# Pairing with the exposed strands of a bacterial protein

A phenylalanine on an exposed strand of the target lies beside a glycine-rich turn, where open backbone and hydrophobic surface meet. The target is a bacterial protein annotated as the ATPase subunit of phosphoribosylaminoimidazole carboxylase, and its partner is a 66-residue minibinder.

Target sequence: MPRNLFTGIPAELPQEWMETLLGGRGRFRVERIVSRGHASPEGFWYDQDEHEWVLLLSGSARLEFDEPARVLELRPGDAVTIPAHERHRVAATAPGQDTVWLAVFYKPQ

Starting binder: GLRIEFVPESSEENLEDFPELLDFISILRNGVDPDRVSFEADDGDFEVSLVKDKNGDLIIRIKIKF

This is the structural model for those sequences.
Amino acid sequence: MPRNLFTGIPAELPQEWMETLLGGRGRFRVERIVSRGHASPEGFWYDQDEHEWVLLLSGSARLEFDEPARVLELRPGDAVTIPAHERHRVAATAPGQDTVWLAVFYKPQ
Amino acid sequence: GLRIEFVPESSEENLEDFPELLDFISILRNGVDPDRVSFEADDGDFEVSLVKDKNGDLIIRIKIKF
Repeated sequence: MPRNLFTGIPAELPQEWMETLLGGRGRFRVERIVSRGHASPEGFWYDQDEHEWVLLLSGSARLEFDEPARVLELRPGDAVTIPAHERHRVAATAPGQDTVWLAVFYKPQ
Repeated sequence: GLRIEFVPESSEENLEDFPELLDFISILRNGVDPDRVSFEADDGDFEVSLVKDKNGDLIIRIKIKF
């Protein structure tokens, strides 16, 4: 299930507040991705060797998973971890604007 | 919105030896690349944190060590 990072933050913070979201060791990749109204072709599924933590920074997207079949509607601030080999596709991104993602790909530990 | 803060923790006197990292940081800061920009490390540590600073700004802090 996606988690929106704008929520759940303590209201009163006398100092800098920080929560570790994820971490890892070994091979990793960080990407900034811009989707310009594009979506995965029909019948196409990603099936990747890495875990992927992805955050939608702006725009919107519909993310589909194969097994179990489910749909996530993503809005700015939504983050989700897609485990390695979970088949997924980007079914839609916002029409008429860019959808910007931040993704971290990392090996299973 | 969220701001992105990229914090490399390498031998800081050798950052110029990693031009791909410097390019990645510049693109993140300026936001001009229309498609995809990436940084990959073959063996390193990373940590992604949500930060709210004393001014109330929300930041995604990506610390890497390699």

Every structure here is a prediction, and each verdict on binding is computed from it rather than measured.

That phenylalanine is target F28. Binder strand 2 pairs with the target backbone from F28 to R32, while binder strand 3 runs along target W17 to G24. Each step introduces mutations into the reference, the best design so far, and is judged against it. All mutations are in the binder.

## The paired strands and neighbouring helices

Step 1 combines D33M and L50I. The loop aspartate only grazes target R32 and V34, while the strand 3 leucine packs against target L5, W17 and L21. The variant ranks level with the reference and is set aside. M33 rests on target V34, and I50 exchanges its contact with target L5 for E19. Both isomers hold the backbone bond to E19, which may explain why either serves.

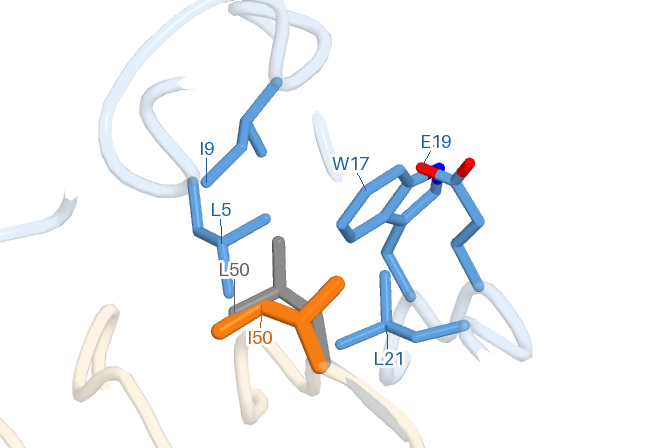
L50I beside target L5, W17, E19 and L21, with the old side chain gray, the new one orange and target residues blue. Dashes in these pictures mark polar contacts in a single prediction; the discussion ignores those that don't recur across predictions.

Step 2 introduces L28F, S38V and E47F. Binder L28, in helix 2, lies against target R32; S38, in strand 2, against target R29 and E31; and E47, in strand 3, against target T20. This design underperforms severely in silico and is discarded. No reliable bound arrangement emerges. Added hydrophobic bulk may suit these polar neighbours poorly, but no single mutation can be blamed.

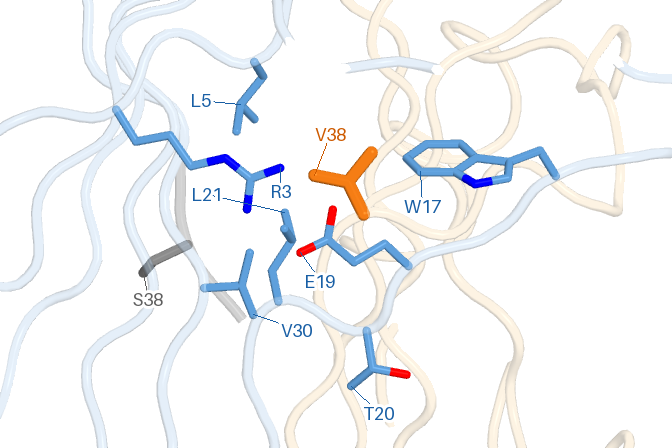
S38V, with the variant laid onto the earlier design's pose, shown with target residues including E19, T20, L21 and V30.

Step 3 makes E12P, D35E and E47K. Binder E12, in helix 1, has no steady contact, loop residue D35 bonds backbone to backbone with target V34, and E47 touches target T20. The ranking hardly moves, so the reference stays. P12 remains away from the target, and E35 and K47 repeat the old contacts. Charge at position 47 seems unimportant, plausibly because threonine is neutral.

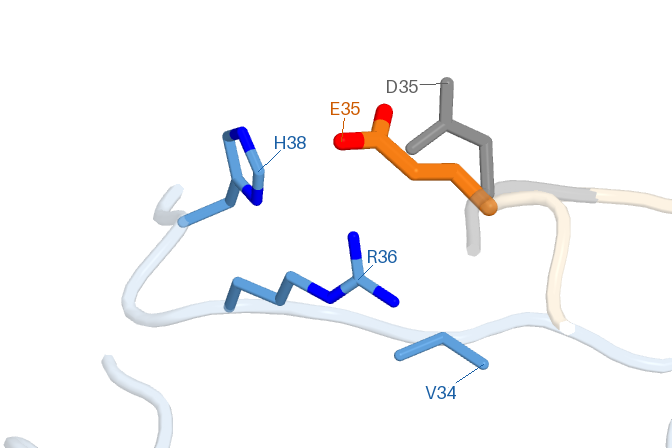
D35E near target V34, R36 and H38.

## The hydrophobic face and its borders

Step 4 brings together L28V, V32E and I60L. Binder L28 leans on target R32, loop residue V32 has no lasting contact, and I60, in strand 4, packs on target L55. The variant outperforms the reference in silico and replaces it. V28 still meets target R32, to which the main chain of E32 now hydrogen-bonds, and L60 shifts to target W53. A better hydrophobic fit or an acid near the arginine could each contribute.

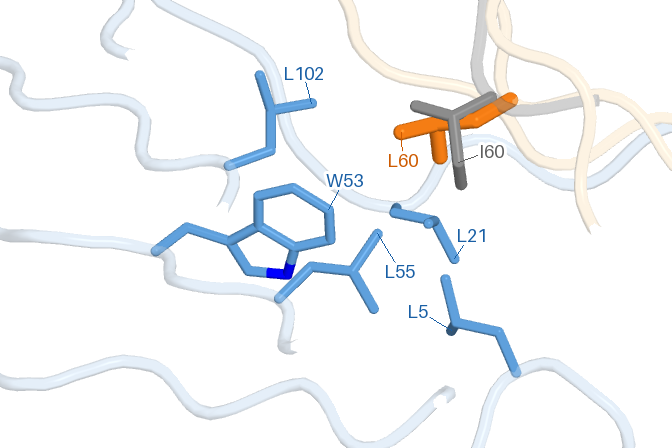
I60L among target L5, L21, W53, L55 and L102.

Step 5 applies D33E, K52A and L58A. In the reference, binder D33 forms a salt bridge with target R36 but sits near the like charge of target D98. K52, in strand 3, covers target I9, L13 and W17, and L58, in strand 4, covers target F6 and I9. Performance in silico is unchanged, and the mutations are dropped. E33 loses its contacts and the alanines shed most of their packing, although A52 keeps its backbone bond to target W17. These long side chains appear dispensable.

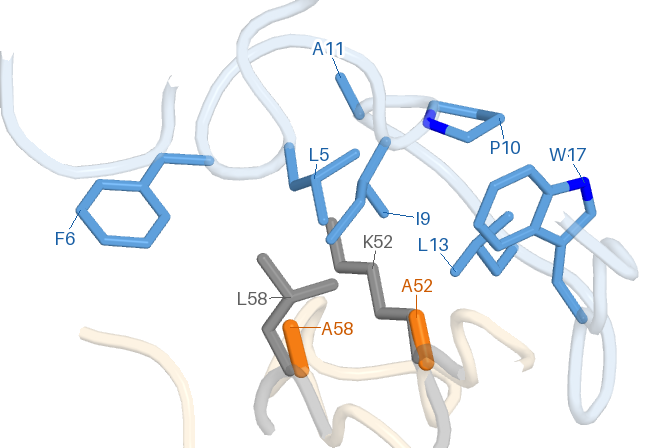
K52A and L58A facing target F6, I9, L13 and W17.

Step 6 changes two strand 3 residues, with E47Q beside target T20 and S49A beside target M18. The result ties with the reference and is not kept. Q47 adds a hydrogen bond to the threonine, and A49 packs as the serine did. An exposed hydrogen bond may gain little because it replaces bonds to water.

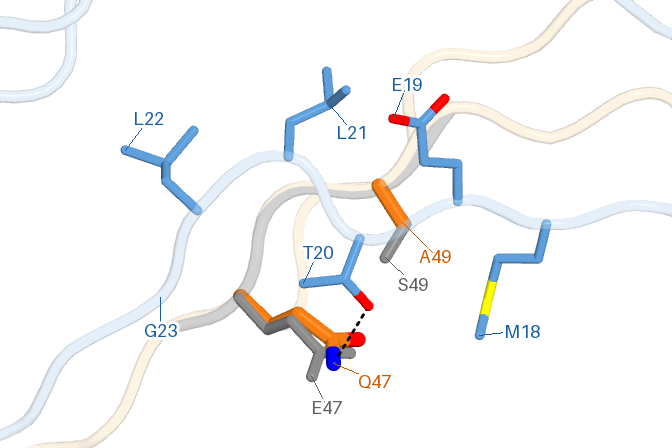
S49A and E47Q along target M18, E19 and T20.

Step 7 comprises L2M, E40Y and D45Q. Binder L2, near the N-terminus, touches target F6; E40, in strand 2, bridges to target R27 and packs on R29; and D45, in strand 3, skims target G24, R25 and F28. The design ranks neither higher nor lower and is left behind. M2 retains the contact with F6, Q45 reaches R25, and Y40 lies against both R27 and R29. Aromatic packing on arginines may compensate for the lost salt bridge.

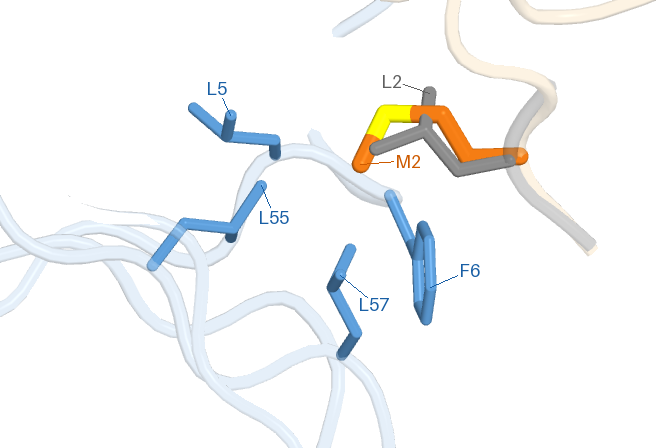
L2M near target L5, F6, L55 and L57.

Step 8 joins D43H, D45Q and V51W. Loop residue D43 brushes target G26, D45 is only loosely engaged, and V51, in strand 3, packs on target E16 and M18. Again the rank is similar and the reference stands. H43 stays peripheral, Q45 meets target R25, and W51 keeps the valine's partners, suggesting room for a large ring. The salt bridge from binder R61 to target E16 disappears without an evident penalty.

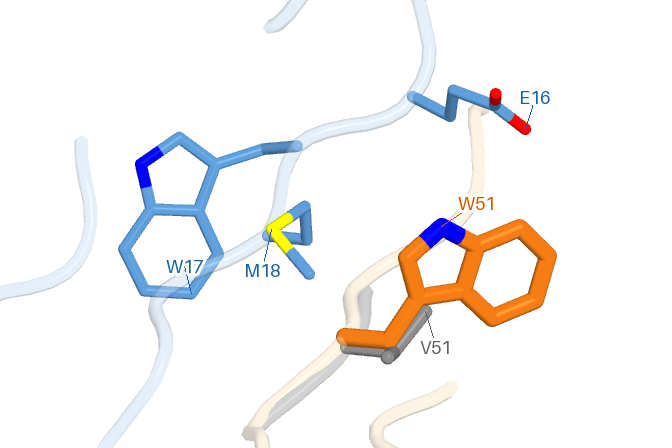
V51W over target E16, W17 and M18.

## The loop beside target R32 and R36, and the strands beyond

Step 9 pairs D33N with S49A. Binder D33 lies between the opposite charges of target R36 and D98, and S49 touches target M18. With no real change in rank, neither mutation is retained. N33 keeps a main-chain hydrogen bond to R36, and A49 still meets M18. Removing the charge eliminates both an attraction and a repulsion, which may cancel.

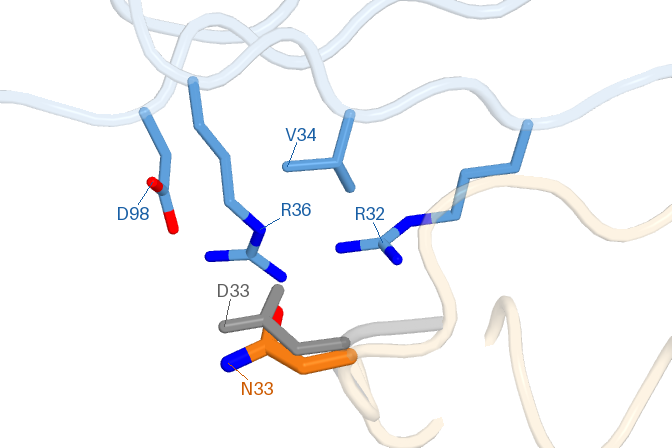
D33N among target R32, V34, R36 and D98.

Step 10 introduces P34S, F46L and L60R. Loop residue P34 grazes target R32 and V34. Binder F46, in strand 3, nestles among target L22, G23, G24, F28, V104 and Y106, and L60 packs on target W53. The variant ranks far lower and is rejected. S34 remains marginal, L46 loses contact with G23, and R60 leaves W53 to bond with the backbone of target L5 and F6. A charge on the hydrophobic face and a less completely filled pocket are both plausible causes.

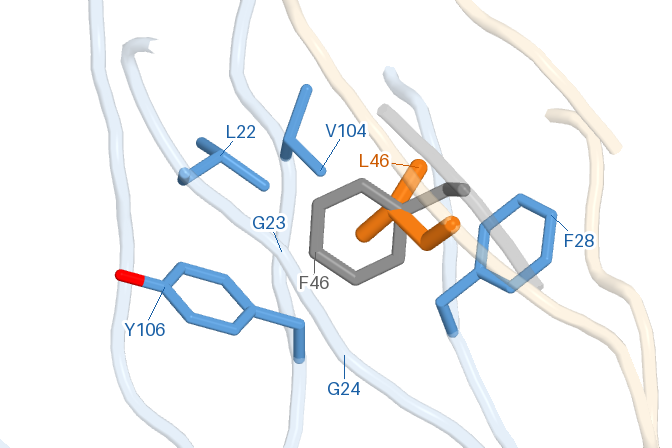
F46L in the pocket formed by target L22, G23, G24, F28, V104 and Y106.

Step 11 combines P8I, D33N and D45E. Binder P8, in strand 1, has no steady partner, D33 bridges to target R36, and D45 barely reaches target R25. This variant ranks higher and becomes the reference. N33 hydrogen-bonds to target R32 and R36 and packs on V34, while the longer E45 forms a salt bridge with R25. I8 makes no contact but could regularize its strand. Since D33N brought no gain in step 9, it is unlikely to explain this one alone.

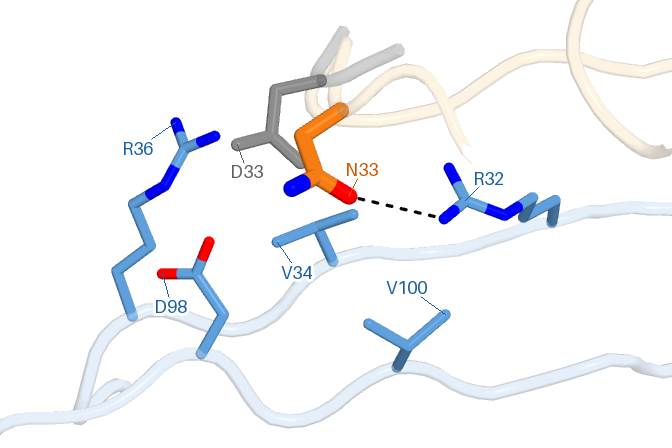
D33N with target R32, V34, R36, D98 and V100.

Step 12 makes F39E, D42N and R61K. Binder F39, in strand 2, and D42, in the next loop, pair through their backbones with target V30 and R27, respectively. R61, in strand 4, bridges to target E16. The design underperforms in silico and is abandoned. E39 preserves its backbone bond, but N42 and K61 lose their interactions, and binder N33 loses its hydrogen bonds. Replacing the phenylalanine with an acid might also disturb the binder's own core.

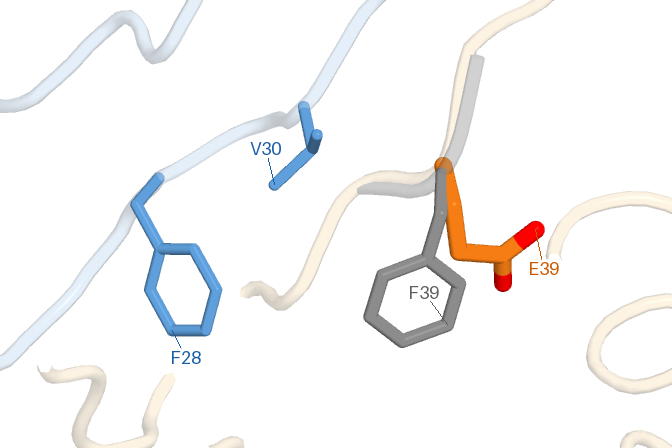
F39E beside target F28 and V30.

Step 13 consists of N33D, S49R and R61N. Binder N33 engages target R32, V34 and R36, S49 touches target M18, and R61 pairs with target E16. The variant holds level, leaving the reference in place. D33 regains the bridge to R36 and the proximity to target D98, R49 stretches across M18 and T20, and N61 loses contact. As in step 8, the E16 bridge looks optional, making it an unlikely sole cause of the decline in step 12.

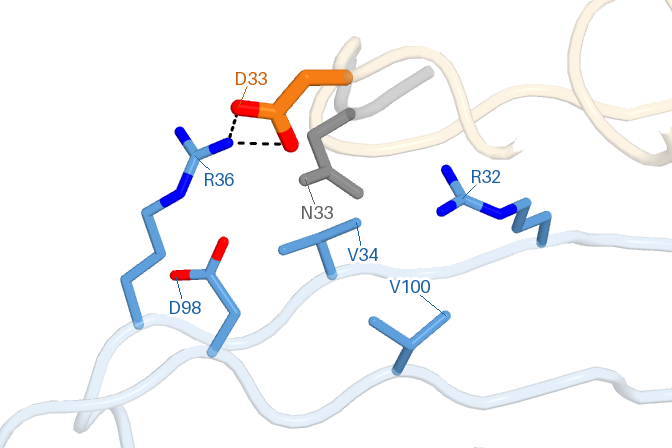
N33D amid target R32, V34, R36 and D98.

Step 14 couples N33D with D42S, altering the asparagine bonded to target R32 and R36 and the aspartate whose backbone pairs with target R27. It performs comparably in silico and is not adopted. D33 now only grazes R36, and S42 only grazes target G26 and R27. Both loops apparently tolerate looser contact, which shifts suspicion for step 12 toward F39E.

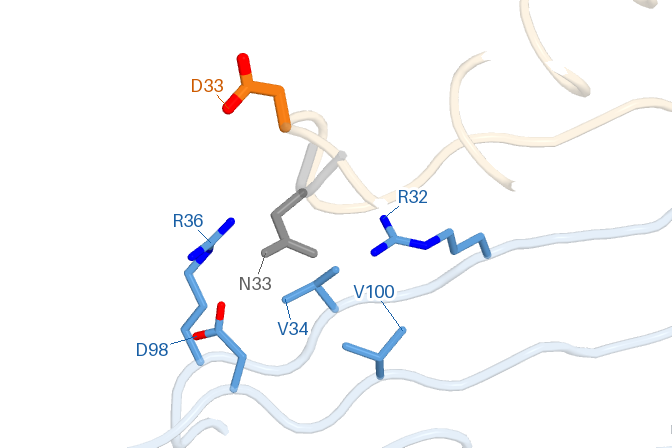
N33D in the vicinity of target R32, V34, R36 and V100.

Step 15 applies D35E, V37P and E47K. Binder D35 pairs with the backbone of target V34 and bridges to target R36, V37 in strand 2 pairs with target R32, and E47 touches target T20. The variant ranks lower, so the reference remains. K47 keeps its contact and P37 retains a backbone bond, but E35 disengages and binder N33 loses its hydrogen bonds. The other two mutations were tolerated in step 3, so the likely cause is proline, which lacks an amide hydrogen and fits strands poorly.

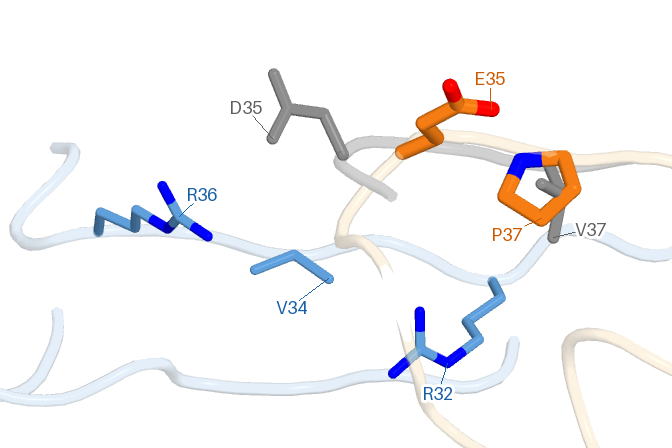
V37P and D35E alongside target R32, V34 and R36.

## The rim and the N-terminal contacts

Step 16 brings in L2F, S38A and E45A. Binder L2 rests on target F6, S38 on target R29 and E31, and E45 bridges to target R25. No clear difference in rank results, and the variant is set aside. F2 extends to target L57, A38 keeps only E31, and A45 gives up its salt bridge. Either that bridge matters little or the extra aromatic packing offsets its loss.

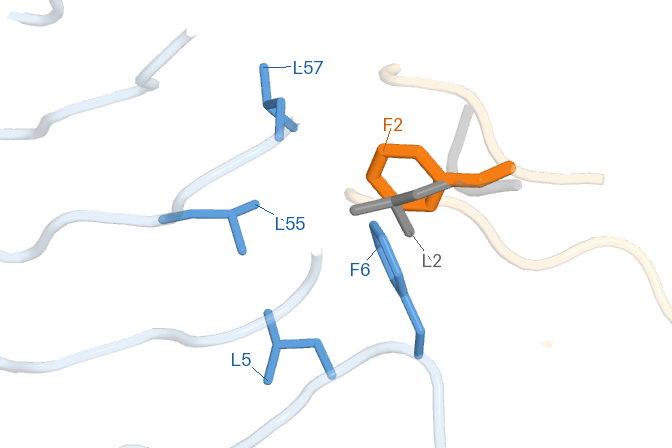
L2F against target F6 and L57, with L5 and L55 nearby.

Step 17 makes P34V and D57E. The loop proline scarcely touches target R32 and V34, and the strand 4 aspartate has no steady contact. The pair outperforms the reference in silico and is carried forward. Neither new side chain gains a partner, although binder N33 trades its earlier hydrogen bonds for a side-chain bond to target R36. The contacts do not explain the gain, which may reflect the binder's own conformation.

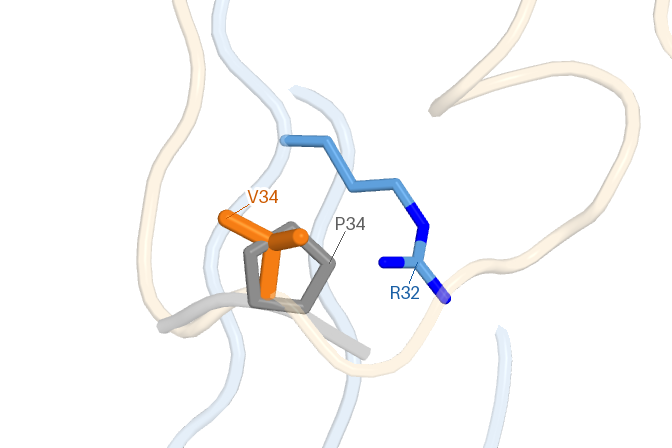
P34V near target R32.

Step 18 combines L2I, S49A and F66L. Binder L2 packs on target F6, S49 on target M18, and the C-terminal F66 has no lasting contact. Ranking higher, this design becomes the reference. The new residues repeat that pattern, and binder E47 gains a hydrogen bond to target T20. Both that bond and S49A appeared in step 9 without benefit, so the source of the improvement is uncertain.

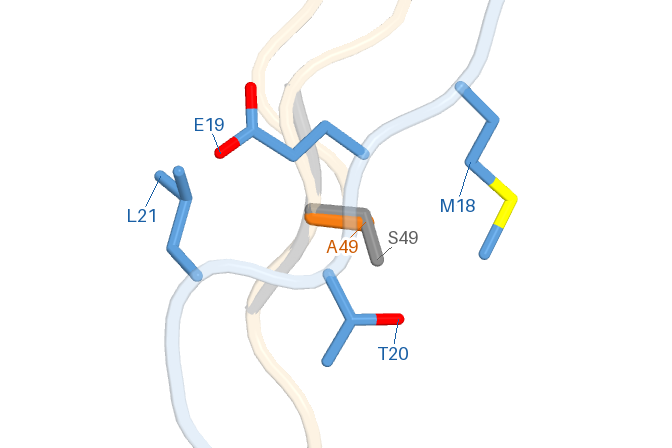
S49A beside target M18, E19, T20 and L21.

Step 19 introduces I4E, D35Y and A41T. Binder I4, in strand 1, packs on target L57; D35 engages target V34 and R36; and A41, in strand 2, both pairs with and packs on target F28. The variant underperforms by a wide margin in silico and is discarded. Its placement is too uncertain to assign contacts. An acid against leucine, a lost salt bridge or crowding at F28 could each be responsible.

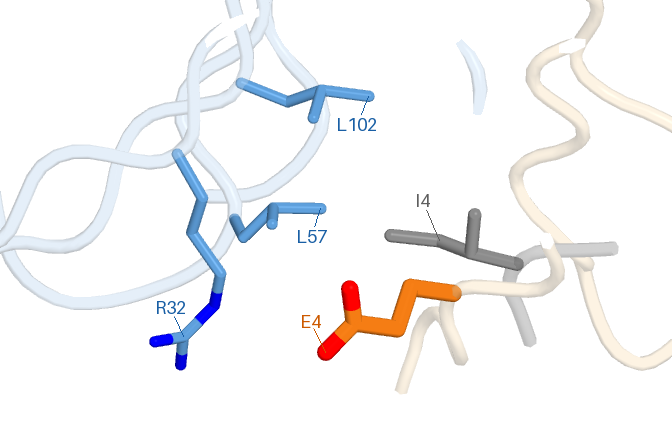
I4E, with the variant laid onto the earlier design's pose, near target R32, L57 and L102.

## The interface as a whole

The best design is that of step 18, which accumulates the mutations of steps 4, 11, 17 and 18. It ranks far higher than the starting binder and has a confidently predicted interface.

Final binder: GIRIEFVIESSEENLEDFPELLDFISIVRNGENVDRVSFEADDGEFEVALVKDKNGELILRIKIKL

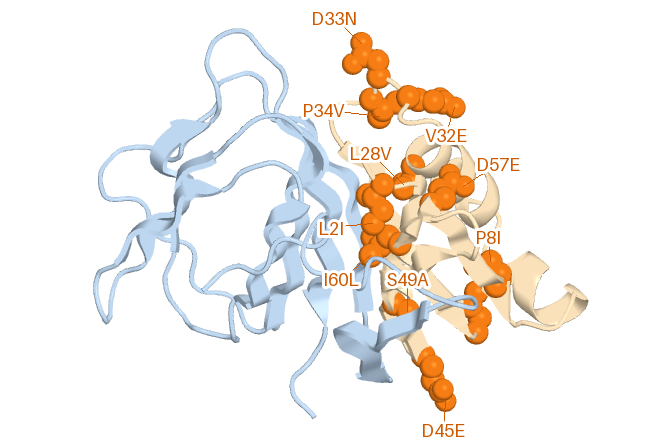
The final complex, with the target pale blue, the binder pale orange and side chains that differ from the start as orange spheres.

The predictions favor a binder that pairs with both exposed target strands. Binder positions 37, 39 and 41 bond to target R32, V30 and F28, and positions 46 to 52 follow target G24 back to W17. Hydrophobic side chains accompany this pairing: phenylalanine at 46 in the pocket beside target F28, alanine at 41, and aliphatic residues at 48 and 60 against target W53, at 50 against L21 and at 4 against L57. Phenylalanine at 39 also seems worth keeping.

The rim is more permissive. Binder position 2 accepts varied hydrophobic residues, and 33, 45, 49 and 51 accept quite different side chains, with individual salt bridges predicted to add little. The models argue against charges at 4, 39 or 60, proline at 37, a smaller residue at 46, and combined hydrophobic bulk at 28, 38 and 47. Each of these cautions is an inference from mutations made in groups.